Engineer: How does a small helical binder grip a site made largely of loops, where exposed backbone needs hydrogen-bond partners right beside greasy side chains? The target is thioredoxin from Halobacteria, and the minibinder has 80 residues.

Target: MATDTASGAGTASTNEPLHVDGQSQLDEVVAENDVVLTDFYADWCGPCQMLEPTVETLAAETDATVAKVDVDANQQLASAYGVQGVPTLILFADGEQVEEVVGLQGEDQLRTLIETYTE

Starting binder: SEAEREIERLERKEAIVDQYIEPVDAPQIFLFIFHEKNKDKLSPEEKRLYNRAMKELKKISVFLQRIRAFLMNKREALAQ

Here is the predicted structure of the unmutated complex.
């Protein structure tokens, strides 16, 4: 039985950003996790690439679940949250949007936002 | 076809918009890196200038991104 291999390896998603496709998956992530930081990005966006190691660090070091949404593949989802440009970070706590950050933001500021809502 | 010609025209316009986005993104990245490395050394006036500059660059970036999205959506509708 290889169940222990599949179980152990599958939890890496809590310590790494999740790539989310579609409203249903984002709704599920937001509903199932106490704090979710959602990074709306695009491949052509330089500031988005600059932010990538920051969101990876926050996923590994905080209790927030980090979701990444490619806006070119998820135009309707981005529109539903009023995302007009990338990067845009939306923080969800207990299933509700509680913060929006447009553009580059430092790791310390994002960590402080997350820590306000964890616990 | 006429649709294919319009799709190509829109693709060219998207590429032009991308050429304007990069010059706006680069100074945002430079200012961000400079600010993060030097934030304990910046005067209150320098911090206010940084915040003002970043705010304006972000506004321009969002404007260009909205144009890009409009062109892309129009092209994709024609490709259906």
């Amino acid at each position: 039985m290889a169940t222990d291999t599949a179980s152990g390896a599958g939890t890496a998603s809590t310590n790494e950003p999740l790539h989310v496709d579609g409203q249903s998956q984002l709704d599920e992530v937001v509903a199932e996790n106490d704090v979710v930081l959602t990074d709306f990005y695009a491949d052509w966006c330089g500031p988005c690439q600059m932010l990538e190691p920051t969101v990876e660090t926050l996923a590994a070091e905080t209790d927030a679940t980090v979701a990444k949404v490619d806006v070119d593949a998820n135009q309707q989802l981005a529109s539903a949250y009023g995302v007009q440009g990338v990067p845009t970070l939306i923080l969800f706590a207990d299933g509700e949007q509680v913060e929006e950050v447009v553009g580059l933001q430092g790791e310390d500021q994002l960590r402080t936002l997350i820590e306000t809502y964890t616990e | 076809s006429e649709a294919e010609r319009e799709i190509e025209r829109l693709e060219r316009k998207e590429a032009i918009v991308d050429q304007y986005i990069e010059p706006v993104d680069a100074p945002q990245i430079f200012l961000f890196i400079f600010h993060e490395k030097n934030k304990d050394k910046l005067s209150p006036e320098e911090k206010r200038l940084y915040n003002r500059a970043m705010k304006e660059l972000k506004k321009i970036s969002v404007f260009l991104q909205r144009i890009r999205a409009f062109l892309m959506n129009k092209r994709e509708a024609l490709a259906q």

Analyst: It has to cover nonpolar surface while compensating the polar groups it takes out of water. All structures and binding effects here are computed, not measured. Each candidate is compared with the parent sequence, the best design up to that point.

Engineer: Is R66K, in the binder's second helix, bad news for binding?

Analyst: No, it is predicted to be neither good nor bad, so the parent sequence stays. Arginine and lysine both rest against target Q84, and one long, positive side chain apparently substitutes for the other.

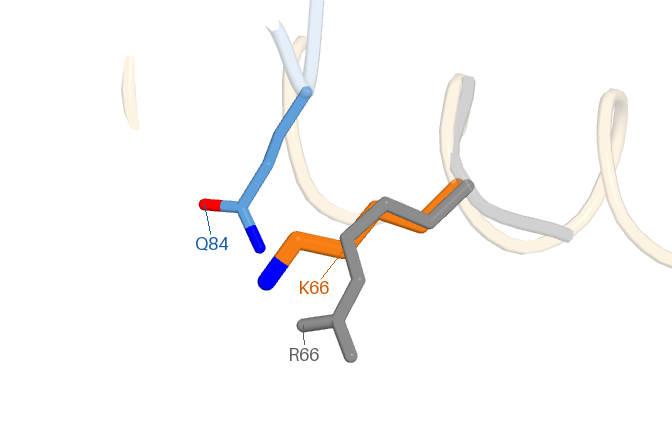
R66K beside target Q84, with the old side chain gray, the new one orange and target residues blue. Each close-up shows one of several predicted models, with close polar atoms joined by dashes; the description keeps to bonds found in a majority of the models.

Engineer: Does D25M/Q28F/R66H improve recognition of the target?

Analyst: No, predicted recognition worsens sharply, and the changes are dropped. In the parent sequence, first-helix D25 lies against target P47, Q28 grazes target P47 and L104, and R66 meets target Q84. The candidate has no reliable docked arrangement, so the damage cannot be traced to one change.

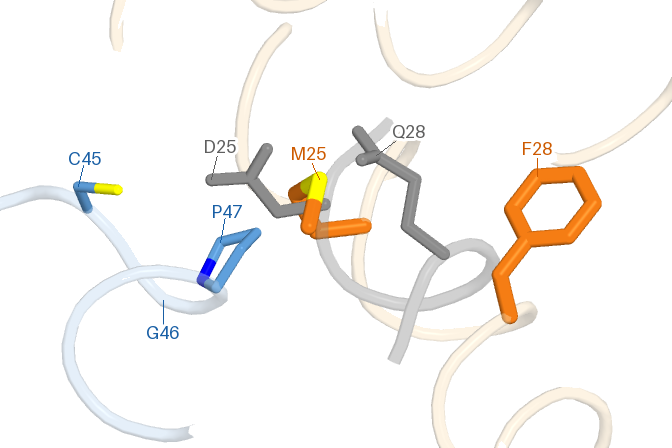
D25M/Q28F overlaid on the parent sequence's pose, near target C45, G46 and P47.

Engineer: Does I21L/P44K/N73R improve binding, or is it a liability?

Analyst: It improves predicted binding and becomes the parent sequence. In the first helix, I21 has no lasting contact, whereas leucine just reaches target W44. In the second, binder position 44 has no steady partner either way, and position 73 only brushes target Q75 before and after. These small differences explain little, and no single change can take the credit.

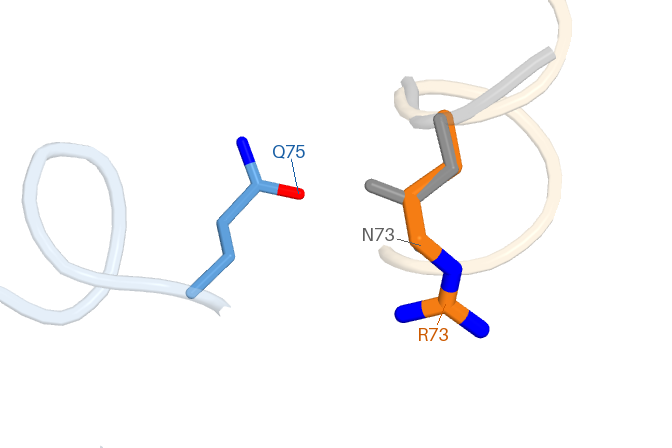
N73R beside target Q75.

Engineer: Does the binder hold the target better with K58W?

Analyst: Yes, it is predicted to bind better, and the change is carried forward. This second-helix lysine hydrogen-bonds to the backbone of target V102 and L104 and lies against V102 and G103. Tryptophan gives up those bonds but keeps the packing and extends it over target G85, V86 and P87. Its broad ring probably buries enough surface to repay the loss. Elsewhere, binder M72 gains contact with target D72, while R66 eases away from target Q84.

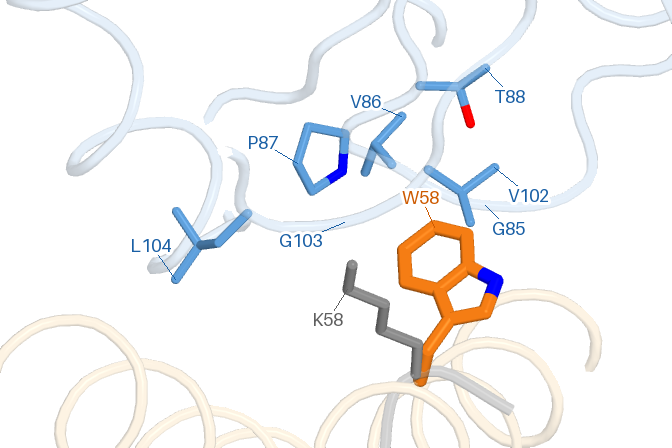
K58W among target G85, V86, P87, V102, G103 and L104.

Engineer: Give me a call on R66K in this new background: keep, cut, or indifferent?

Analyst: Indifferent; predicted binding is flat, and arginine stays. R66 now only skims target Q84, while lysine packs against it and forms a hydrogen bond. That bond may simply replace an equally good one with water.

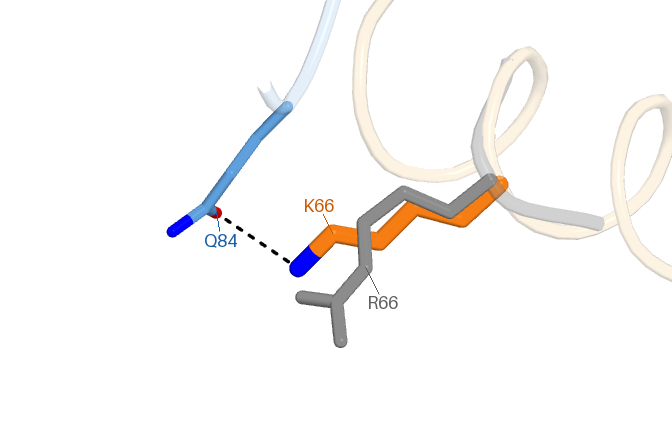
R66K next to target Q84.

Engineer: Is W58L/R66K/E76H bad news for binding?

Analyst: No, the prediction is about level, and the parent sequence stands. Leucine retains target V102 and G103 but loses G85, V86 and P87. Late in the second helix, H76 trades glutamate's hydrogen bond to target Q75 for a faint touch. Meanwhile, binder K66 settles against target Q84, and binder M54 against target L104. Gains may offset losses, but their shares cannot be separated.

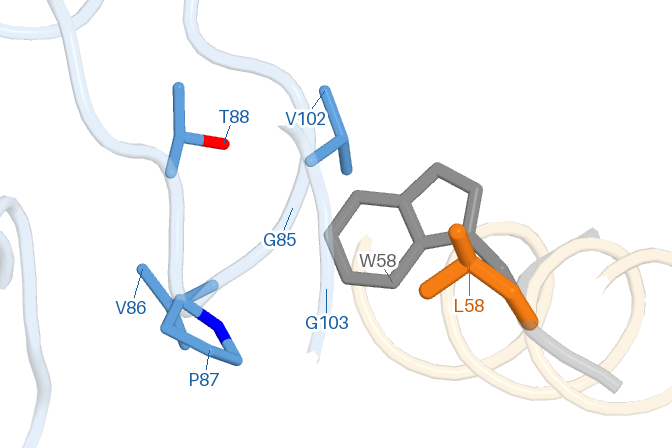
W58L with target G85, V86, P87, V102 and G103.

Engineer: Does D18L confer improved recognition?

Analyst: Yes, predicted recognition improves, and L18 joins the parent sequence. The first-helix aspartate has no steady target partner, while leucine lies against target W44. A nonpolar side chain can cover that indole ring without the cost of stripping water from a charge, which plausibly explains the gain.

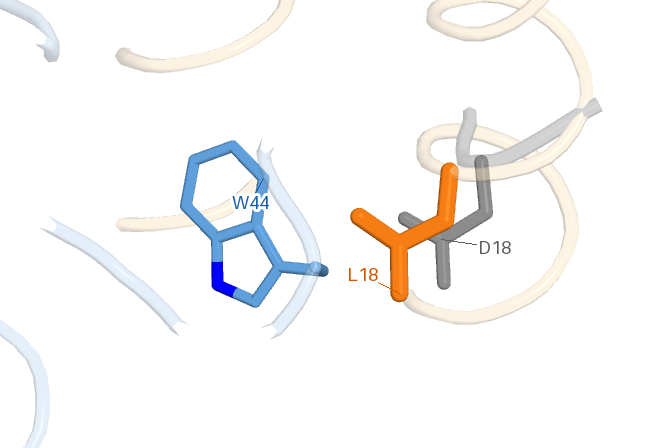
D18L beside target W44.

Engineer: Does L21Q/D25A/R66E help binding, or is it a liability?

Analyst: It's a predicted liability and is not kept. Binder positions 21 and 25 still meet target W44 and P47, respectively, and E66 turns a glancing contact with target Q84 into a hydrogen bond. However, binder M72 loses its packing against target Q75. Polar glutamine may also suit the target's tryptophan less than leucine does, though that change is not isolated.

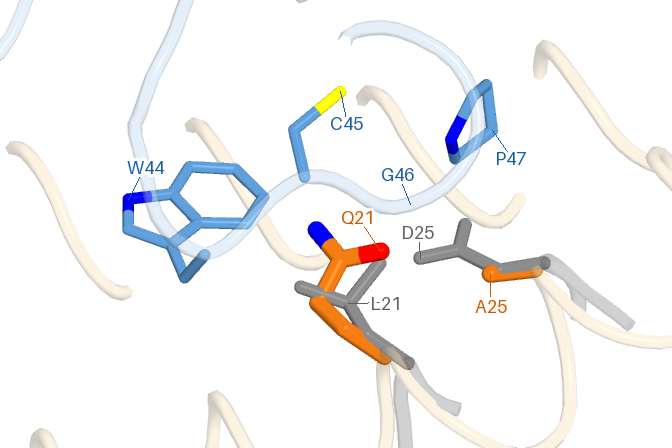
L21Q/D25A near target W44, C45, G46 and P47.

Engineer: Does the binder bind better with K39H?

Analyst: No, it is predicted to be far worse, so lysine stays. K39, in the first helix, forms a salt bridge with target D108, and with histidine no dependable complex emerges. Histidine is shorter and mostly uncharged at neutral pH, so it probably cannot sustain that pairing.

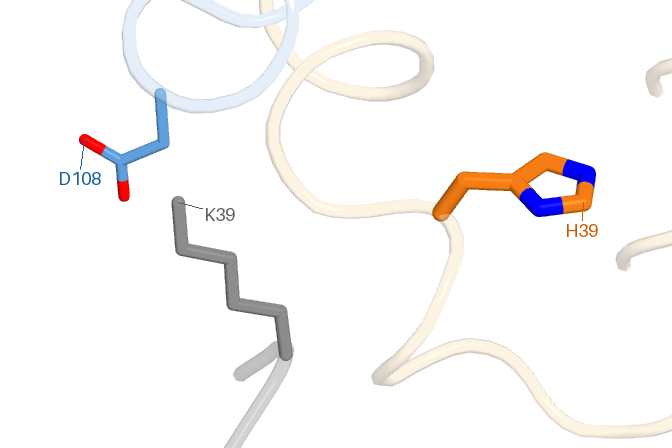
K39H overlaid on the parent sequence's pose, near target D108.

Engineer: What about W58L alone: keep, cut, or indifferent?

Analyst: Cut; predicted binding falls steeply. Tryptophan spans target G85, V86, P87, V102 and G103, whereas leucine scarcely reaches the last two and seems too small for the patch. It is tolerated alongside R66K/E76H, but that candidate also lacks L18, so the cost appears to depend on the surrounding sequence.

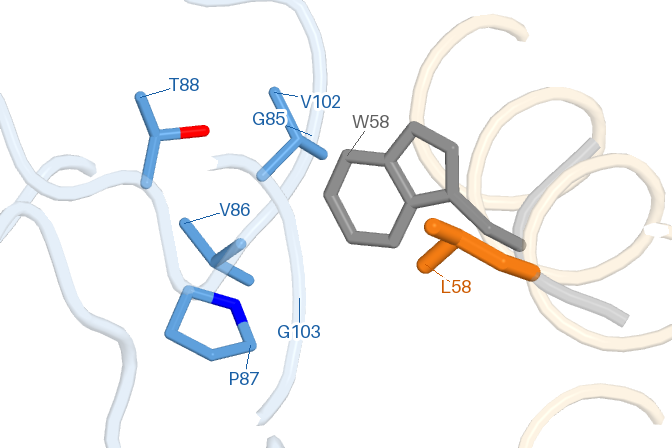
W58L facing target G85, V86, P87, V102 and G103.

Engineer: Is Q65F bad news for binding?

Analyst: Yes, very bad news in the prediction, and it is dropped. Second-helix Q65 packs against target W44 and G85 and hydrogen-bonds to the backbone of V86. Phenylalanine touches more of the target, meeting W44, V71, Q84, G85 and V86, but cannot make that bond. It may leave a backbone group covered and without a partner.

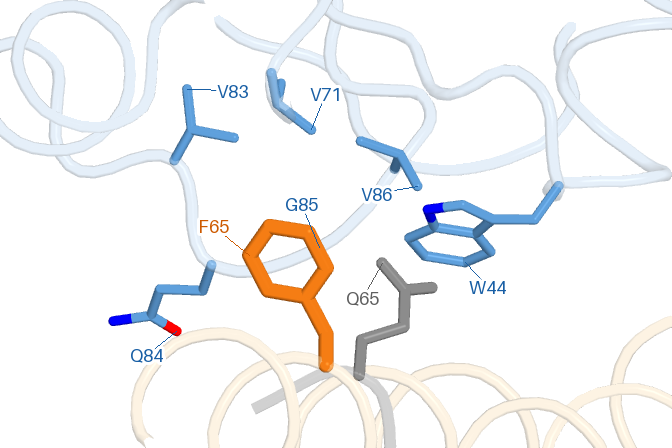
Q65F among target W44, V71, Q84, G85 and V86.

Engineer: Does D25R/Q65M/R68M improve recognition?

Analyst: No, predicted recognition is far worse, and the parent sequence stays. The changes replace the aspartate against target P47, the glutamine bonded to target V86, and second-helix R68, which lies on target W44 and forms a salt bridge with D72. Losing those polar links could matter, but the candidate cannot be placed with confidence, and the cause is unresolved.

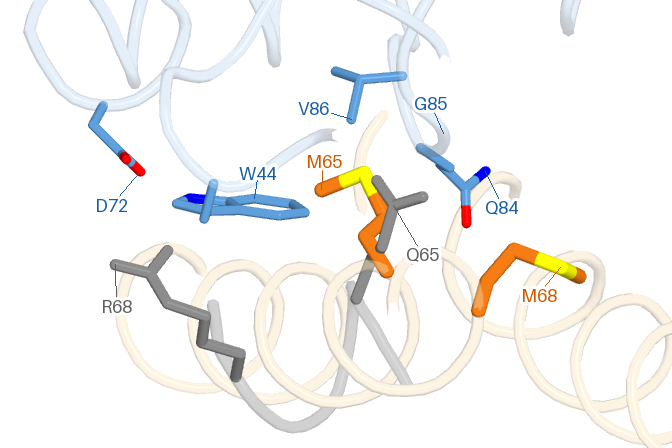
Q65M/R68M with target W44, D72, Q84, G85 and V86.

Engineer: Is K39R an improvement or a liability?

Analyst: It's a severe predicted liability and is discarded. Arginine keeps the positive charge that pairs K39 with target D108, yet no trustworthy binding mode appears. Since histidine also fares badly, lysine's particular reach and shape may matter along with its charge. The contacts do not show why.

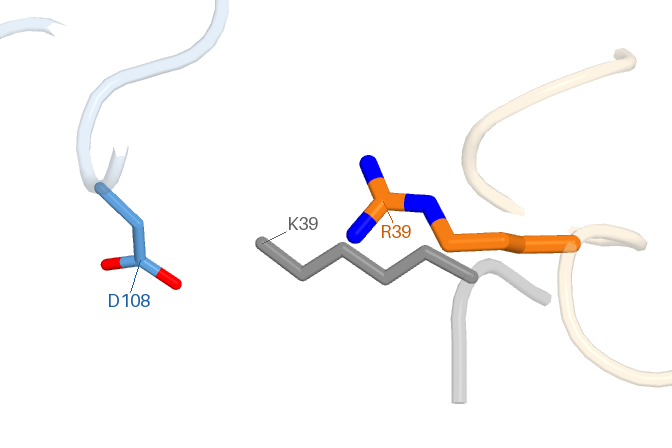
K39R near target D108.

Engineer: Does the binder do better with I29E/W58E/M72R?

Analyst: No, expected binding is far worse, and none of these is kept. In the parent sequence, first-helix I29 covers target G46, P47 and M50, W58 covers the patch around target P87, and second-helix M72 meets target D72 and Q75. Burying charges at all these sites is probably costly, but there is no convincing complex from which to assign blame.

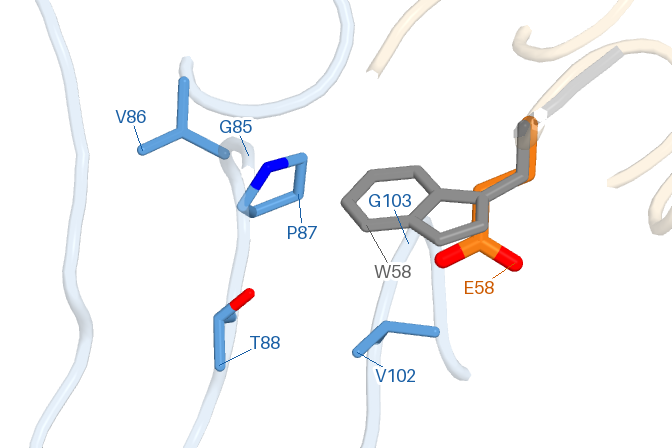
W58E overlaid on the parent sequence's pose, near target G85, V86, P87, V102 and G103.

Engineer: Your call on E36V: keep, cut, or indifferent?

Analyst: Cut; predicted binding worsens greatly. First-helix E36 only grazes target G106, yet with valine the binder has no reliable placement. So faint a contact does not explain the loss. Valine's poorer fit in helices, or the missing charge, might contribute.

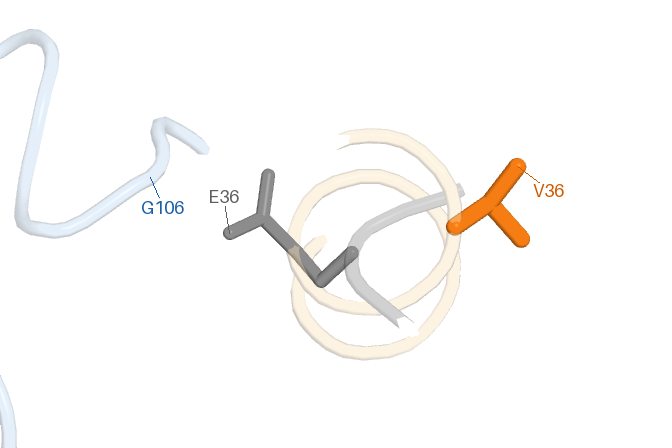
E36V overlaid on the parent sequence's pose, near target G106.

Engineer: Is I29E by itself bad news?

Analyst: No, it is predicted to be neither good nor bad, and isoleucine stays. Glutamate meets the same target residues, G46, P47 and M50, perhaps packing with its methylene groups while its charge stays in water. This suggests that I29E alone does not account for the result of I29E/W58E/M72R.

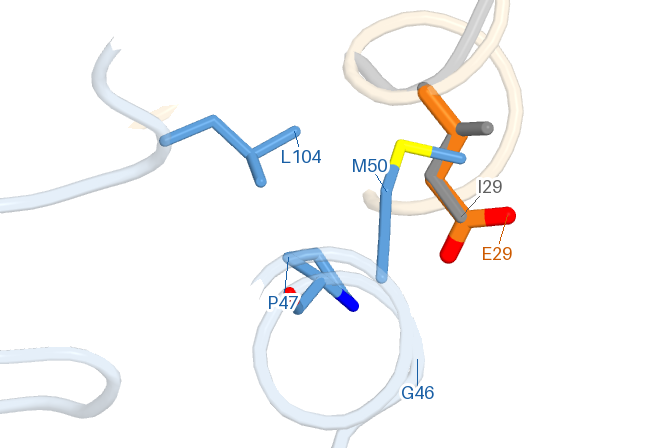
I29E with target G46, P47, M50 and L104.

Engineer: Does Q65M alone confer better recognition?

Analyst: No, predicted recognition drops sharply, so glutamine stays. Methionine keeps target W44 and G85 and adds V71 and Q84, but loses the bond to the V86 backbone. The binder also shifts: its L21 backbone bonds to that of target G46, its W58 bonds to target T88, and its M54 meets target L104. In exchange, D25 leaves target P47, and I29 leaves both G46 and P47. Together with Q65F, this suggests that extra packing cannot replace glutamine's hydrogen bond.

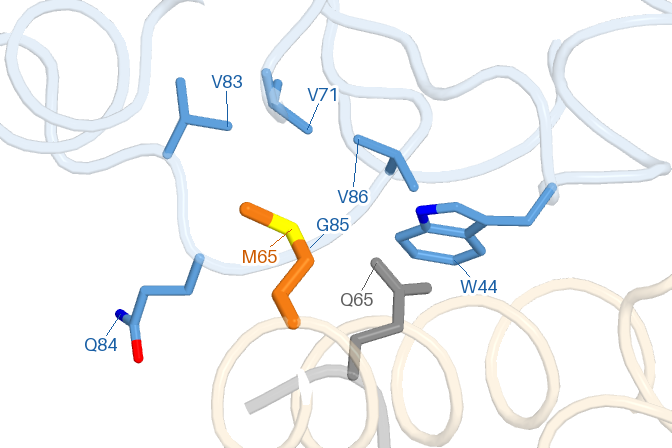
Q65M among target W44, V71, Q84, G85 and V86.

Engineer: Does W58R improve binding, or is it a liability?

Analyst: It's a large predicted liability and is not kept. Tryptophan covers target G85 to P87 along with V102 and G103, while the arginine candidate has no credible docked position. A flexible, charged side chain probably replaces that ring poorly, consistent with tryptophan's advantage over lysine.

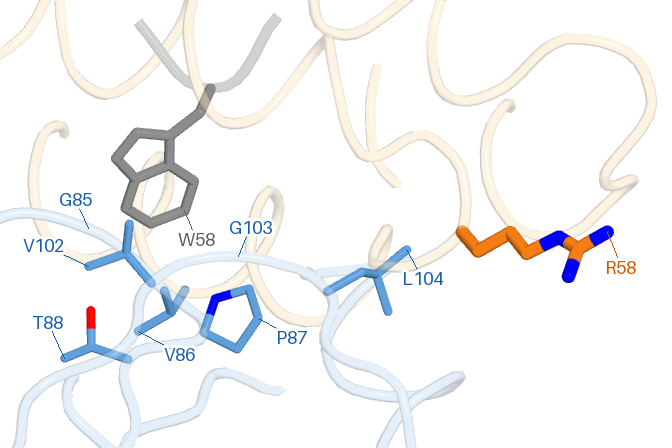
W58R overlaid on the parent sequence's pose, near target G85, V86, P87, V102, G103 and L104.

Engineer: Which design comes out best overall?

Analyst: The one carrying D18L/I21L/P44K/K58W/N73R. It is predicted to bind far better than the start, with a confidently modelled interface.

Final binder: SEAEREIERLERKEAIVLQYLEPVDAPQIFLFIFHEKNKDKLSKEEKRLYNRAMKELWKISVFLQRIRAFLMRKREALAQ

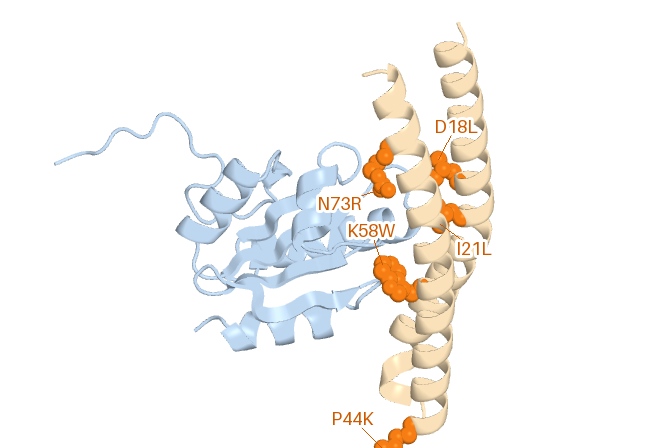
The whole final complex, with the target pale blue, the binder pale orange and side chains that differ from the start as orange spheres.

Engineer: What does this target want from a binder?

Analyst: The predictions favor nonpolar cover combined with specific polar links. On the binder, that means tryptophan at 58 across the patch around target P87 and V102, leucine at 18 on target W44, glutamine at 65 bonded to the target's V86 backbone, and lysine at 39 paired with target D108.

Other contacts have less certain individual value. Binder L21 and R68 also meet target W44, while D25, I29, F32 and I33 line the surface around target P47, M50 and L104. Binder V62 rests on target Q84, and R68, M72 and E76 engage the target's D72 and Q75 region.

The predictions tolerate lysine at binder position 66 and glutamate at 29. They favor keeping E36 over valine despite its slight contact, and avoiding smaller or charged residues at 58, histidine or even arginine at 39, and greasy replacements at 65, even ones that touch more of the target.